# A minibinder against a TIGR04076 family protein

The target is a TIGR04076 family protein from the Terrabacteria group.

Target sequence: MSNAGEGGAKPAGGGKPLGAPRGKRPRIRVSCVDQLGACRCHHGHKPGDVFDFDRDRGKMCAMACHVGFPYIDILRYGGTVPGNEPGTAKFCCPEVDTLNVWLAEIVDE

Starting binder: GIQEQLATLIENIKEDAPDMLDMIQFAKNQIKDATKKYKEMVKEDGANGGITDETKRHKRYVQKLIITLAGMKVRLPLILIKLPIVIAIHN

A model of the two together, with the target as the first chain:
Amino acid sequence: MSNAGEGGAKPAGGGKPLGAPRGKRPRIRVSCVDQLGACRCHHGHKPGDVFDFDRDRGKMCAMACHVGFPYIDILRYGGTVPGNEPGTAKFCCPEVDTLNVWLAEIVDE
Amino acid sequence: GIQEQLATLIENIKEDAPDMLDMIQFAKNQIKDATKKYKEMVKEDGANGGITDETKRHKRYVQKLIITLAGMKVRLPLILIKLPIVIAIHN
Repeated sequence: MSNAGEGGAKPAGGGKPLGAPRGKRPRIRVSCVDQLGACRCHHGHKPGDVFDFDRDRGKMCAMACHVGFPYIDILRYGGTVPGNEPGTAKFCCPEVDTLNVWLAEIVDE
Repeated sequence: GIQEQLATLIENIKEDAPDMLDMIQFAKNQIKDATKKYKEMVKEDGANGGITDETKRHKRYVQKLIITLAGMKVRLPLILIKLPIVIAIHN
């Protein structure tokens, strides 16, 4: 079961956003959890890199973002990916010389 | 209920297109940076006796980024038509 959180703009006056009672698109954390192959990642990713997909897409390799997007969609639409714990999805880069393994997971708000 | 679930779906779809537009812009930026790096690597390799395997791999990386950008552009129209279809079916 995916968790939906309110991601609306925060007030300039320093107030914290209030949770919305209706569902909204969940936040997705994407982590590099493994790296396979003989070569270094050309973008510079390493196991331990962690990104907020909503805020940090510009910091992730474009190939990883593109390949991962359908899996992230599945999670955001409340689906599950076979072979993964609910709310999670593993995918890998299409680069055969350095294959980063990514874990996408829903983050509660 | 069904009405609430549909509203949630519509809201999620409305954000897919901005996400892909951001990814397209970032891919363009990454291609620019990677191409610049490739040219620097070629120049350095030439000064050191010839093109290295690492530079050849970096060229392929640039080419794959370009292919990725093309793929994003093909997918963008499909994302943009999801919302009108869902609204039309609902109404």

All structures here are computed, and every binding outcome is a prediction drawn from a modeled interface, not a measurement.

## Step 1: phenylalanine 26 to methionine, methionine 72 to glutamine

The binder's Phe26, in helix 1, rests on target Arg57 and Gly58, while Met72, in helix 2, rests on target Ala62 and His66. Given these swaps, the model expects diminished binding.

Met26 adds target Ala62 and Cys65, but Gln72 keeps only His66. A polar amide may cover this patch less well than methionine, though neither swap is isolated. The starting design remains the template.

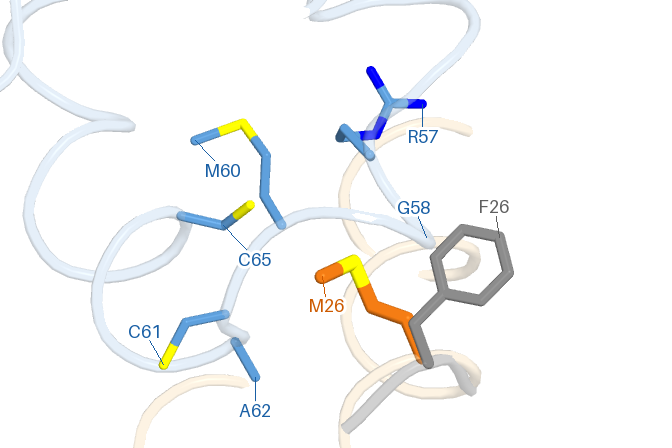
Phenylalanine 26 to methionine near target Arg57, Gly58, Ala62 and Cys65, with the old side chain gray, the new one orange and target residues blue. Each close-up shows one of several predicted models, with close polar atoms joined by dashes; the text counts only contacts that most of the models share.

## Step 2: asparagine 12 to tryptophan, histidine 58 to tyrosine

Asn12 packs against target Arg25 and Tyr77 and hydrogen-bonds to the backbone of Arg25 and Arg76. The binder's His58 grazes target His42. Following these swaps, the binder is predicted to bind more tightly.

Trp12 spreads across target Pro21, Lys24, Arg25, Pro26 and Tyr77 and bonds to the Gly23 backbone, while Tyr58 settles against His42. Both larger rings probably bury more surface. The pair enters the template.

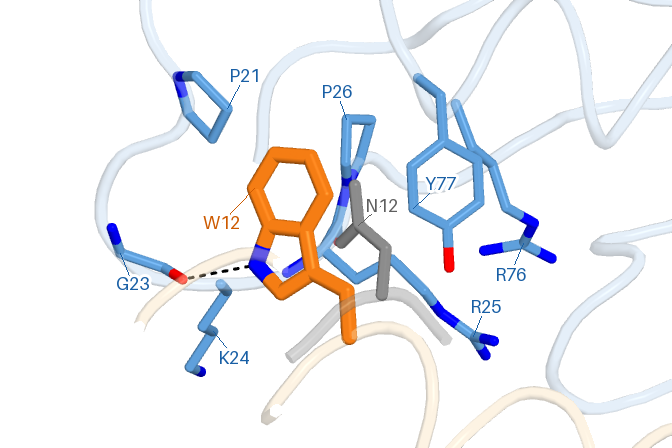
Asparagine 12 to tryptophan among target Pro21, Lys24, Arg25, Pro26 and Tyr77.

## Step 3: glutamine 5 to leucine, glutamine 30 to lysine

Gln5 touches target Pro21. Gln30 lies against target His43 and Cys61, hydrogen-bonding to His43 and the Ala62 backbone. With these swaps, the modeled binder may well bind less avidly.

Leu5 finds no lasting partner, and Lys30 retains only packing on target His43. Lysine cannot both donate and accept hydrogen bonds as an amide does, a plausible cost. The template stays.

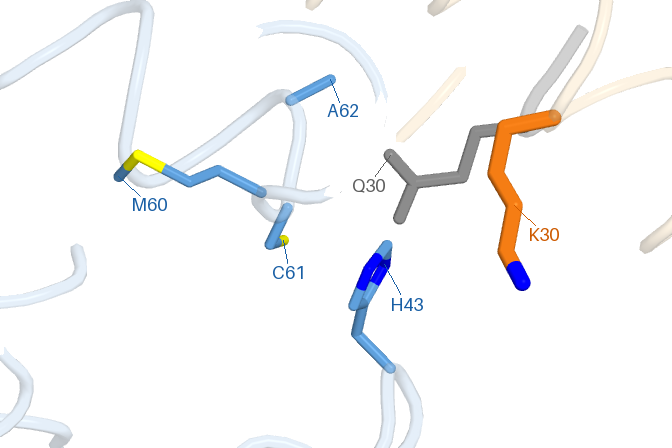
Glutamine 30 to lysine beside target His43, Met60, Cys61 and Ala62.

## Step 4: arginine 57 to lysine, lysine 64 to proline

In helix 2, the binder's Arg57 touches target Cys39, and Lys64 forms a salt bridge with target Glu95. Given these changes, the model expects weaker binding.

Lys57 keeps target Cys39 and adds Asp97. Pro64 touches target Met63 but forfeits the salt bridge, and proline tends to distort helices, making it the likelier culprit. Both are dropped.

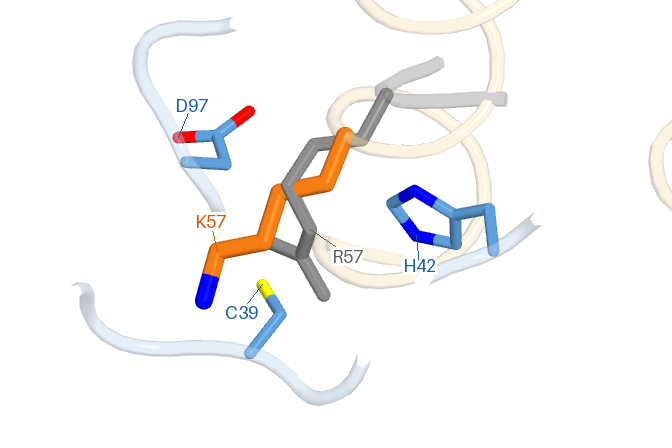
Arginine 57 to lysine near target Cys39, His42 and Asp97.

## Step 5: glutamate 15 to serine, aspartate 19 to glutamate

Glu15 pairs with target Arg25. Asp19 pairs with target Arg25 and Arg57 and touches Phe69, close to the like-charged Asp54. Following these swaps, the binder is predicted to bind about as tightly as the template.

Ser15 gives up its salt bridge, while the longer Glu19 adds one to target Arg76. The changes may offset each other, or both may matter little. Neither is kept.

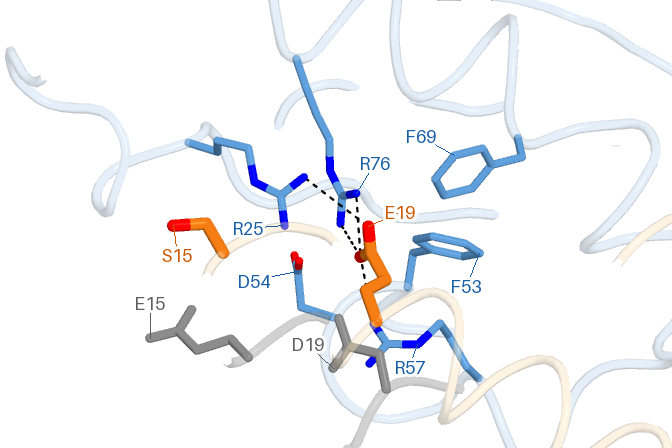
Aspartate 19 to glutamate and glutamate 15 to serine, with target Arg25, Asp54, Arg57 and Arg76.

## Step 6: tryptophan 12 to tyrosine, glutamate 15 to aspartate

Trp12 covers target Pro21, Lys24 through Pro26, and Tyr77, and Glu15 pairs with Arg25. With these swaps, the modeled binder may well bind much as before.

Tyr12 covers similar ground, trading target Pro21 for Arg76, and Asp15 keeps the salt bridge. Preserving ring and charge seems sufficient here. The template is unchanged.

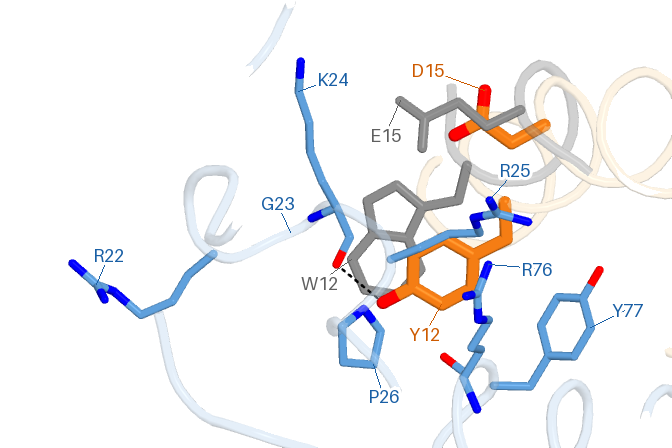
Tryptophan 12 to tyrosine and glutamate 15 to aspartate, with target Lys24, Arg25, Pro26, Arg76 and Tyr77.

## Step 7: glutamate 15 to asparagine, glycine 71 to glutamine

Glu15 holds its salt bridge to target Arg25, and Gly71, in helix 2, only brushes target His66. Given these swaps, the model expects improved binding.

Asn15 still lies against target Arg25 without the charge. Gln71 packs against target His66, to which the binder's Arg75 now hydrogen-bonds. Fuller coverage of His66 may help, as may glutamine's greater helix preference, but the credit belongs to the pair. Both carry forward.

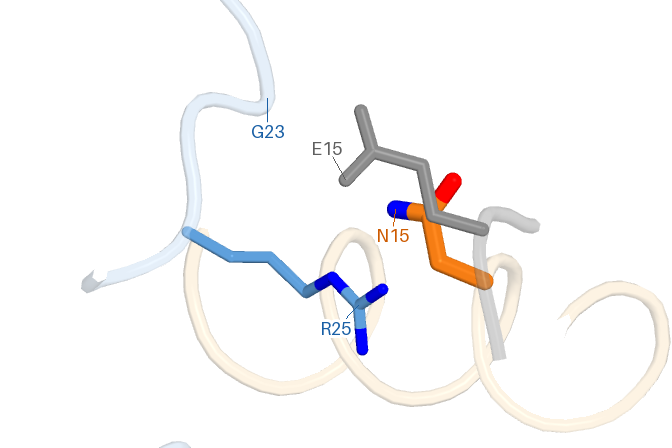
Glutamate 15 to asparagine beside target Gly23 and Arg25.

## Step 8: threonine 8 to isoleucine, phenylalanine 26 to histidine

Thr8 has no stable partner, and Phe26 rests on target Arg57 and Gly58. Following these swaps, predicted binding is about as tight as the template's.

Ile8 skims target Pro21 through Gly23. His26 keeps phenylalanine's partners, suggesting that a polar ring serves equally well. Neither is adopted.

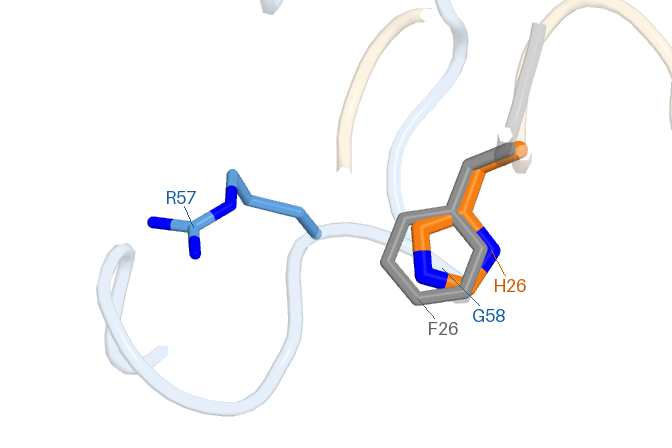
Phenylalanine 26 to histidine beside target Arg57 and Gly58.

## Step 9: aspartate 22 to arginine, glutamine 30 to valine

Asp22 forms a salt bridge with target Arg57. Gln30 packs against target His43, Cys61 and Ala62 and bonds to the backbone of Met60 and Ala62. With these swaps, the binder is expected to bind far less avidly.

Arg22 loses the bridge, bringing positive charge toward an arginine and barely reaching target Asp54. Val30, short and unable to make side-chain hydrogen bonds, loses steady contact altogether. Both losses probably contribute, and the template stands.

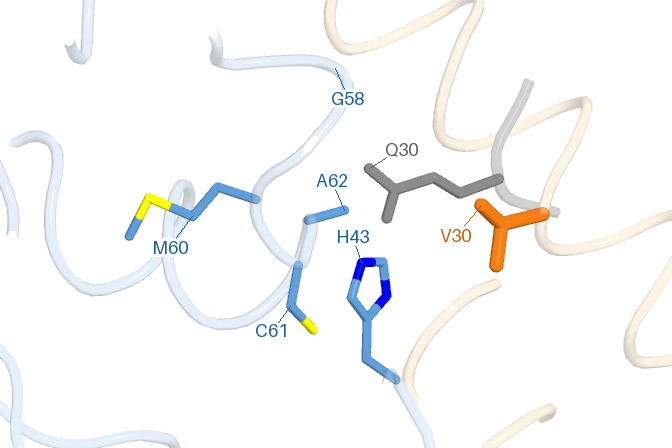
Glutamine 30 to valine near target His43, Met60, Cys61 and Ala62.

## Step 10: aspartate 19 to glutamate, arginine 75 to histidine

Asp19 bridges target Arg25 and Arg57. The binder's Arg75 hydrogen-bonds to target His66 and touches Pro70. Given these swaps, the model expects essentially unaltered binding.

Glu19 again reaches target Arg76 but leaves Phe69, and His75 scarcely meets His66. Either acid appears to suit position 19, and the Arg75 contacts may be worth little. Neither swap is retained.

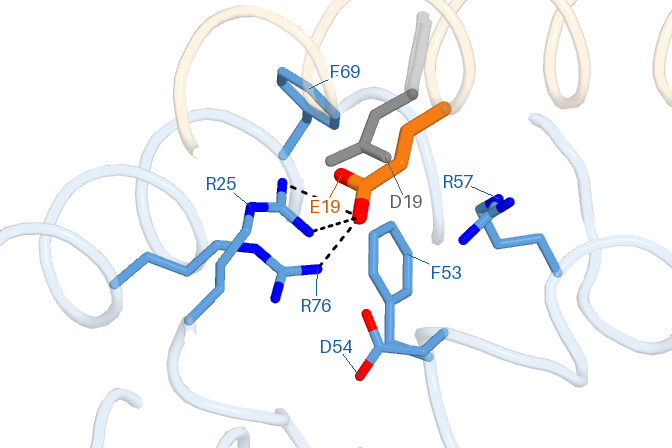
Aspartate 19 to glutamate among target Arg25, Asp54, Arg57, Phe69 and Arg76.

## Step 11: phenylalanine 26 to asparagine, glutamine 71 to glycine

Phe26 lies on target Arg57 and Gly58, and Gln71 on target His66. Following these swaps, the binder is predicted to bind about as tightly as before.

Asn26 keeps only target Gly58, and Gly71 nearly loses His66, while the binder's Thr68 regains contact with target Ala62. Neither larger side chain looks essential, which cautions against crediting step 7 to Gln71 alone. The template is unchanged.

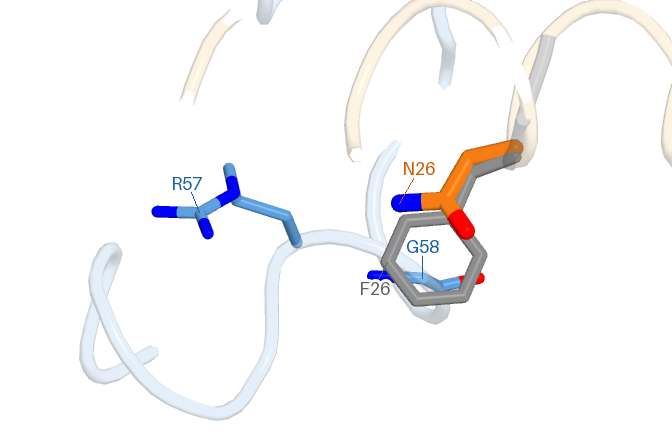
Phenylalanine 26 to asparagine beside target Arg57 and Gly58.

## Step 12: tryptophan 12 to glutamate, aspartate 19 to glutamine

Trp12 covers target Lys24, Arg25, Pro26 and Tyr77, and Asp19 pairs with target Arg25 and Arg57. With these swaps, the modeled binder may well bind less avidly.

Glu12 touches only target Tyr77. Gln19 hydrogen-bonds to target Arg25 and Asp54 but makes no salt bridges. Lost aromatic surface, lost charge pairing or both could explain the decline. The pair is discarded.

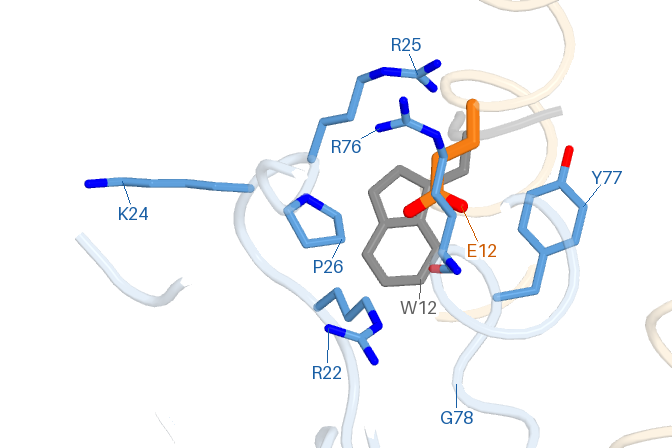
Tryptophan 12 to glutamate near target Lys24, Arg25, Pro26 and Tyr77.

## Step 13: threonine 8 to isoleucine, arginine 75 to aspartate

Thr8 still lacks a steady partner, while Arg75 bonds to target His66 and lies against Pro70. Given these swaps, the model expects improved binding.

Ile8 just grazes target Gly19. Asp75 keeps a hydrogen bond to target His66, which the binder's Met23 now also touches. Since Ile8 brought no evident gain in step 8, the carboxylate may be the better partner for histidine, though the contacts explain little. Both join the template.

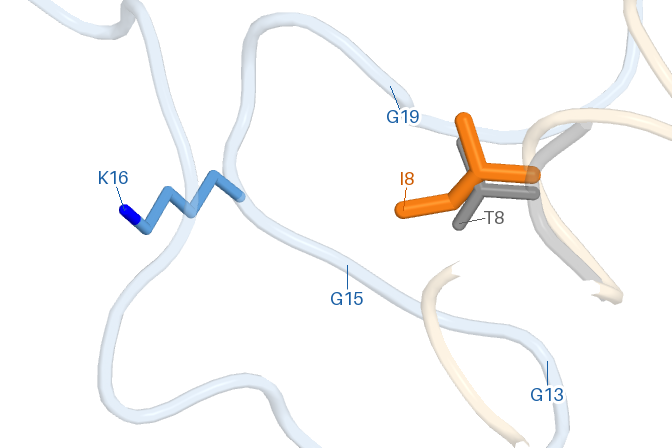
Threonine 8 to isoleucine near target Gly13, Gly15, Lys16 and Gly19, with the old binder laid onto the new pose.

## Step 14: tryptophan 12 to tyrosine, aspartate 75 to arginine

Trp12 now touches target Leu18, Arg25, Pro26, Arg76 and Tyr77, and Asp75 bonds to target His66. Following these swaps, the binder is predicted to bind less tightly.

Tyr12 gains target Lys24 but loses Leu18 and Arg76, while Arg75 still bonds to His66. Tyrosine was tolerated in step 6, so suspicion falls on the loss of Asp75, although this step does not isolate it. The template stays.

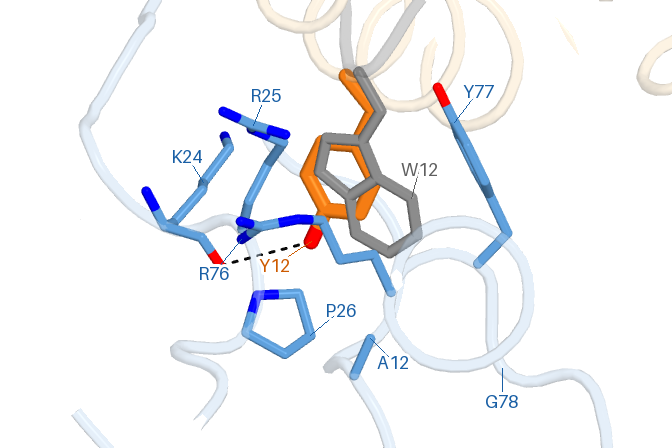
Tryptophan 12 to tyrosine among target Lys24, Arg25, Pro26, Arg76 and Tyr77.

## Step 15: aspartate 22 to glutamate, phenylalanine 26 to histidine

Asp22 pairs with target Arg57, and Phe26 rests on that arginine and Gly58. With these swaps, the modeled binder may well bind much as before.

Glu22 preserves the salt bridge. His26 bonds to the backbone of target Arg57 and Met60, while the binder's Gln30 loses its bond to Met60, perhaps an even exchange. Neither is kept.

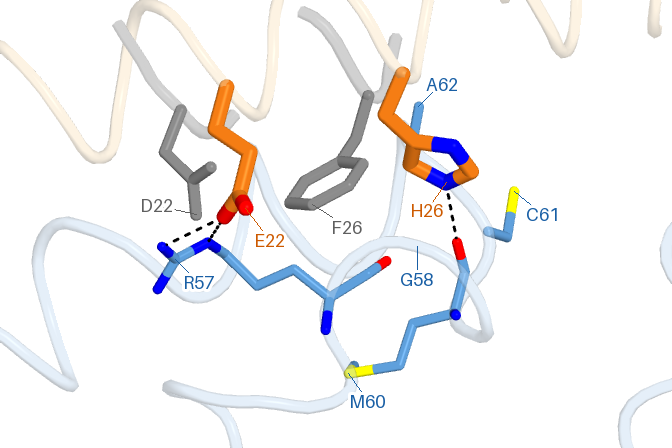
Phenylalanine 26 to histidine and aspartate 22 to glutamate, with target Arg57, Gly58, Met60 and Ala62.

## Step 16: glutamate 44 to lysine, proline 84 to glutamate

Neither Glu44, in helix 1, nor Pro84, in helix 2, makes steady contact with the target. Given these swaps, the model expects essentially unaltered binding.

Lys44 and Glu84 also stay out of contact, which probably explains the result. The template stands.

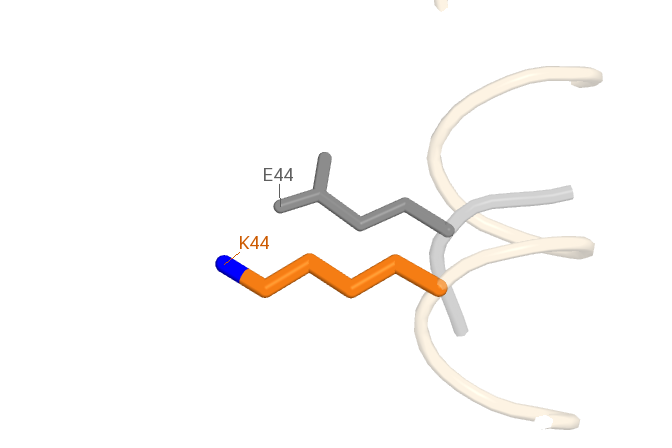
Glutamate 44 to lysine, with no target residue close enough to be drawn.

## The final design

The best design is the template from step 13, carrying Ile8, Trp12, Asn15, Tyr58, Gln71 and Asp75. It is predicted to bind far better than the starting design, with a confidently modeled interface.

Final binder: GIQEQLAILIEWIKNDAPDMLDMIQFAKNQIKDATKKYKEMVKEDGANGGITDETKRYKRYVQKLIITLAQMKVDLPLILIKLPIVIAIHN

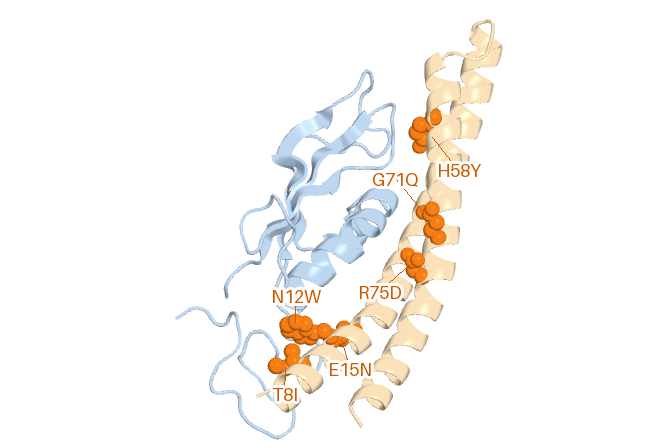
The final complex, with the target pale blue, the binder pale orange and side chains that differ from the start as orange spheres.

## What this target wants

On binder helix 1, the predictions favor a large aromatic at position 12, preferably tryptophan, against target Arg25, Pro26 and Tyr77. They favor acids at 19 and 22 facing the target's arginines, and glutamine at 30 to bond with the backbone around Met60 and Ala62. Positions 15 and 26 tolerate variety. The binder's Leu9, Ile13, Met20 and Met23, never varied, supply hydrophobic contact around target Tyr77 and Phe69.

On helix 2, the favored set is tyrosine at 58 against target His42, lysine at 64 for Glu95, and methionine at 72 with aspartate at 75 around His66.

The predictions disfavor designs with arginine at 22, lysine or valine at 30, proline at 64, glutamine at 72, or glutamate at 12 combined with a neutral 19. Because every swap came paired, each single-position preference remains an inference.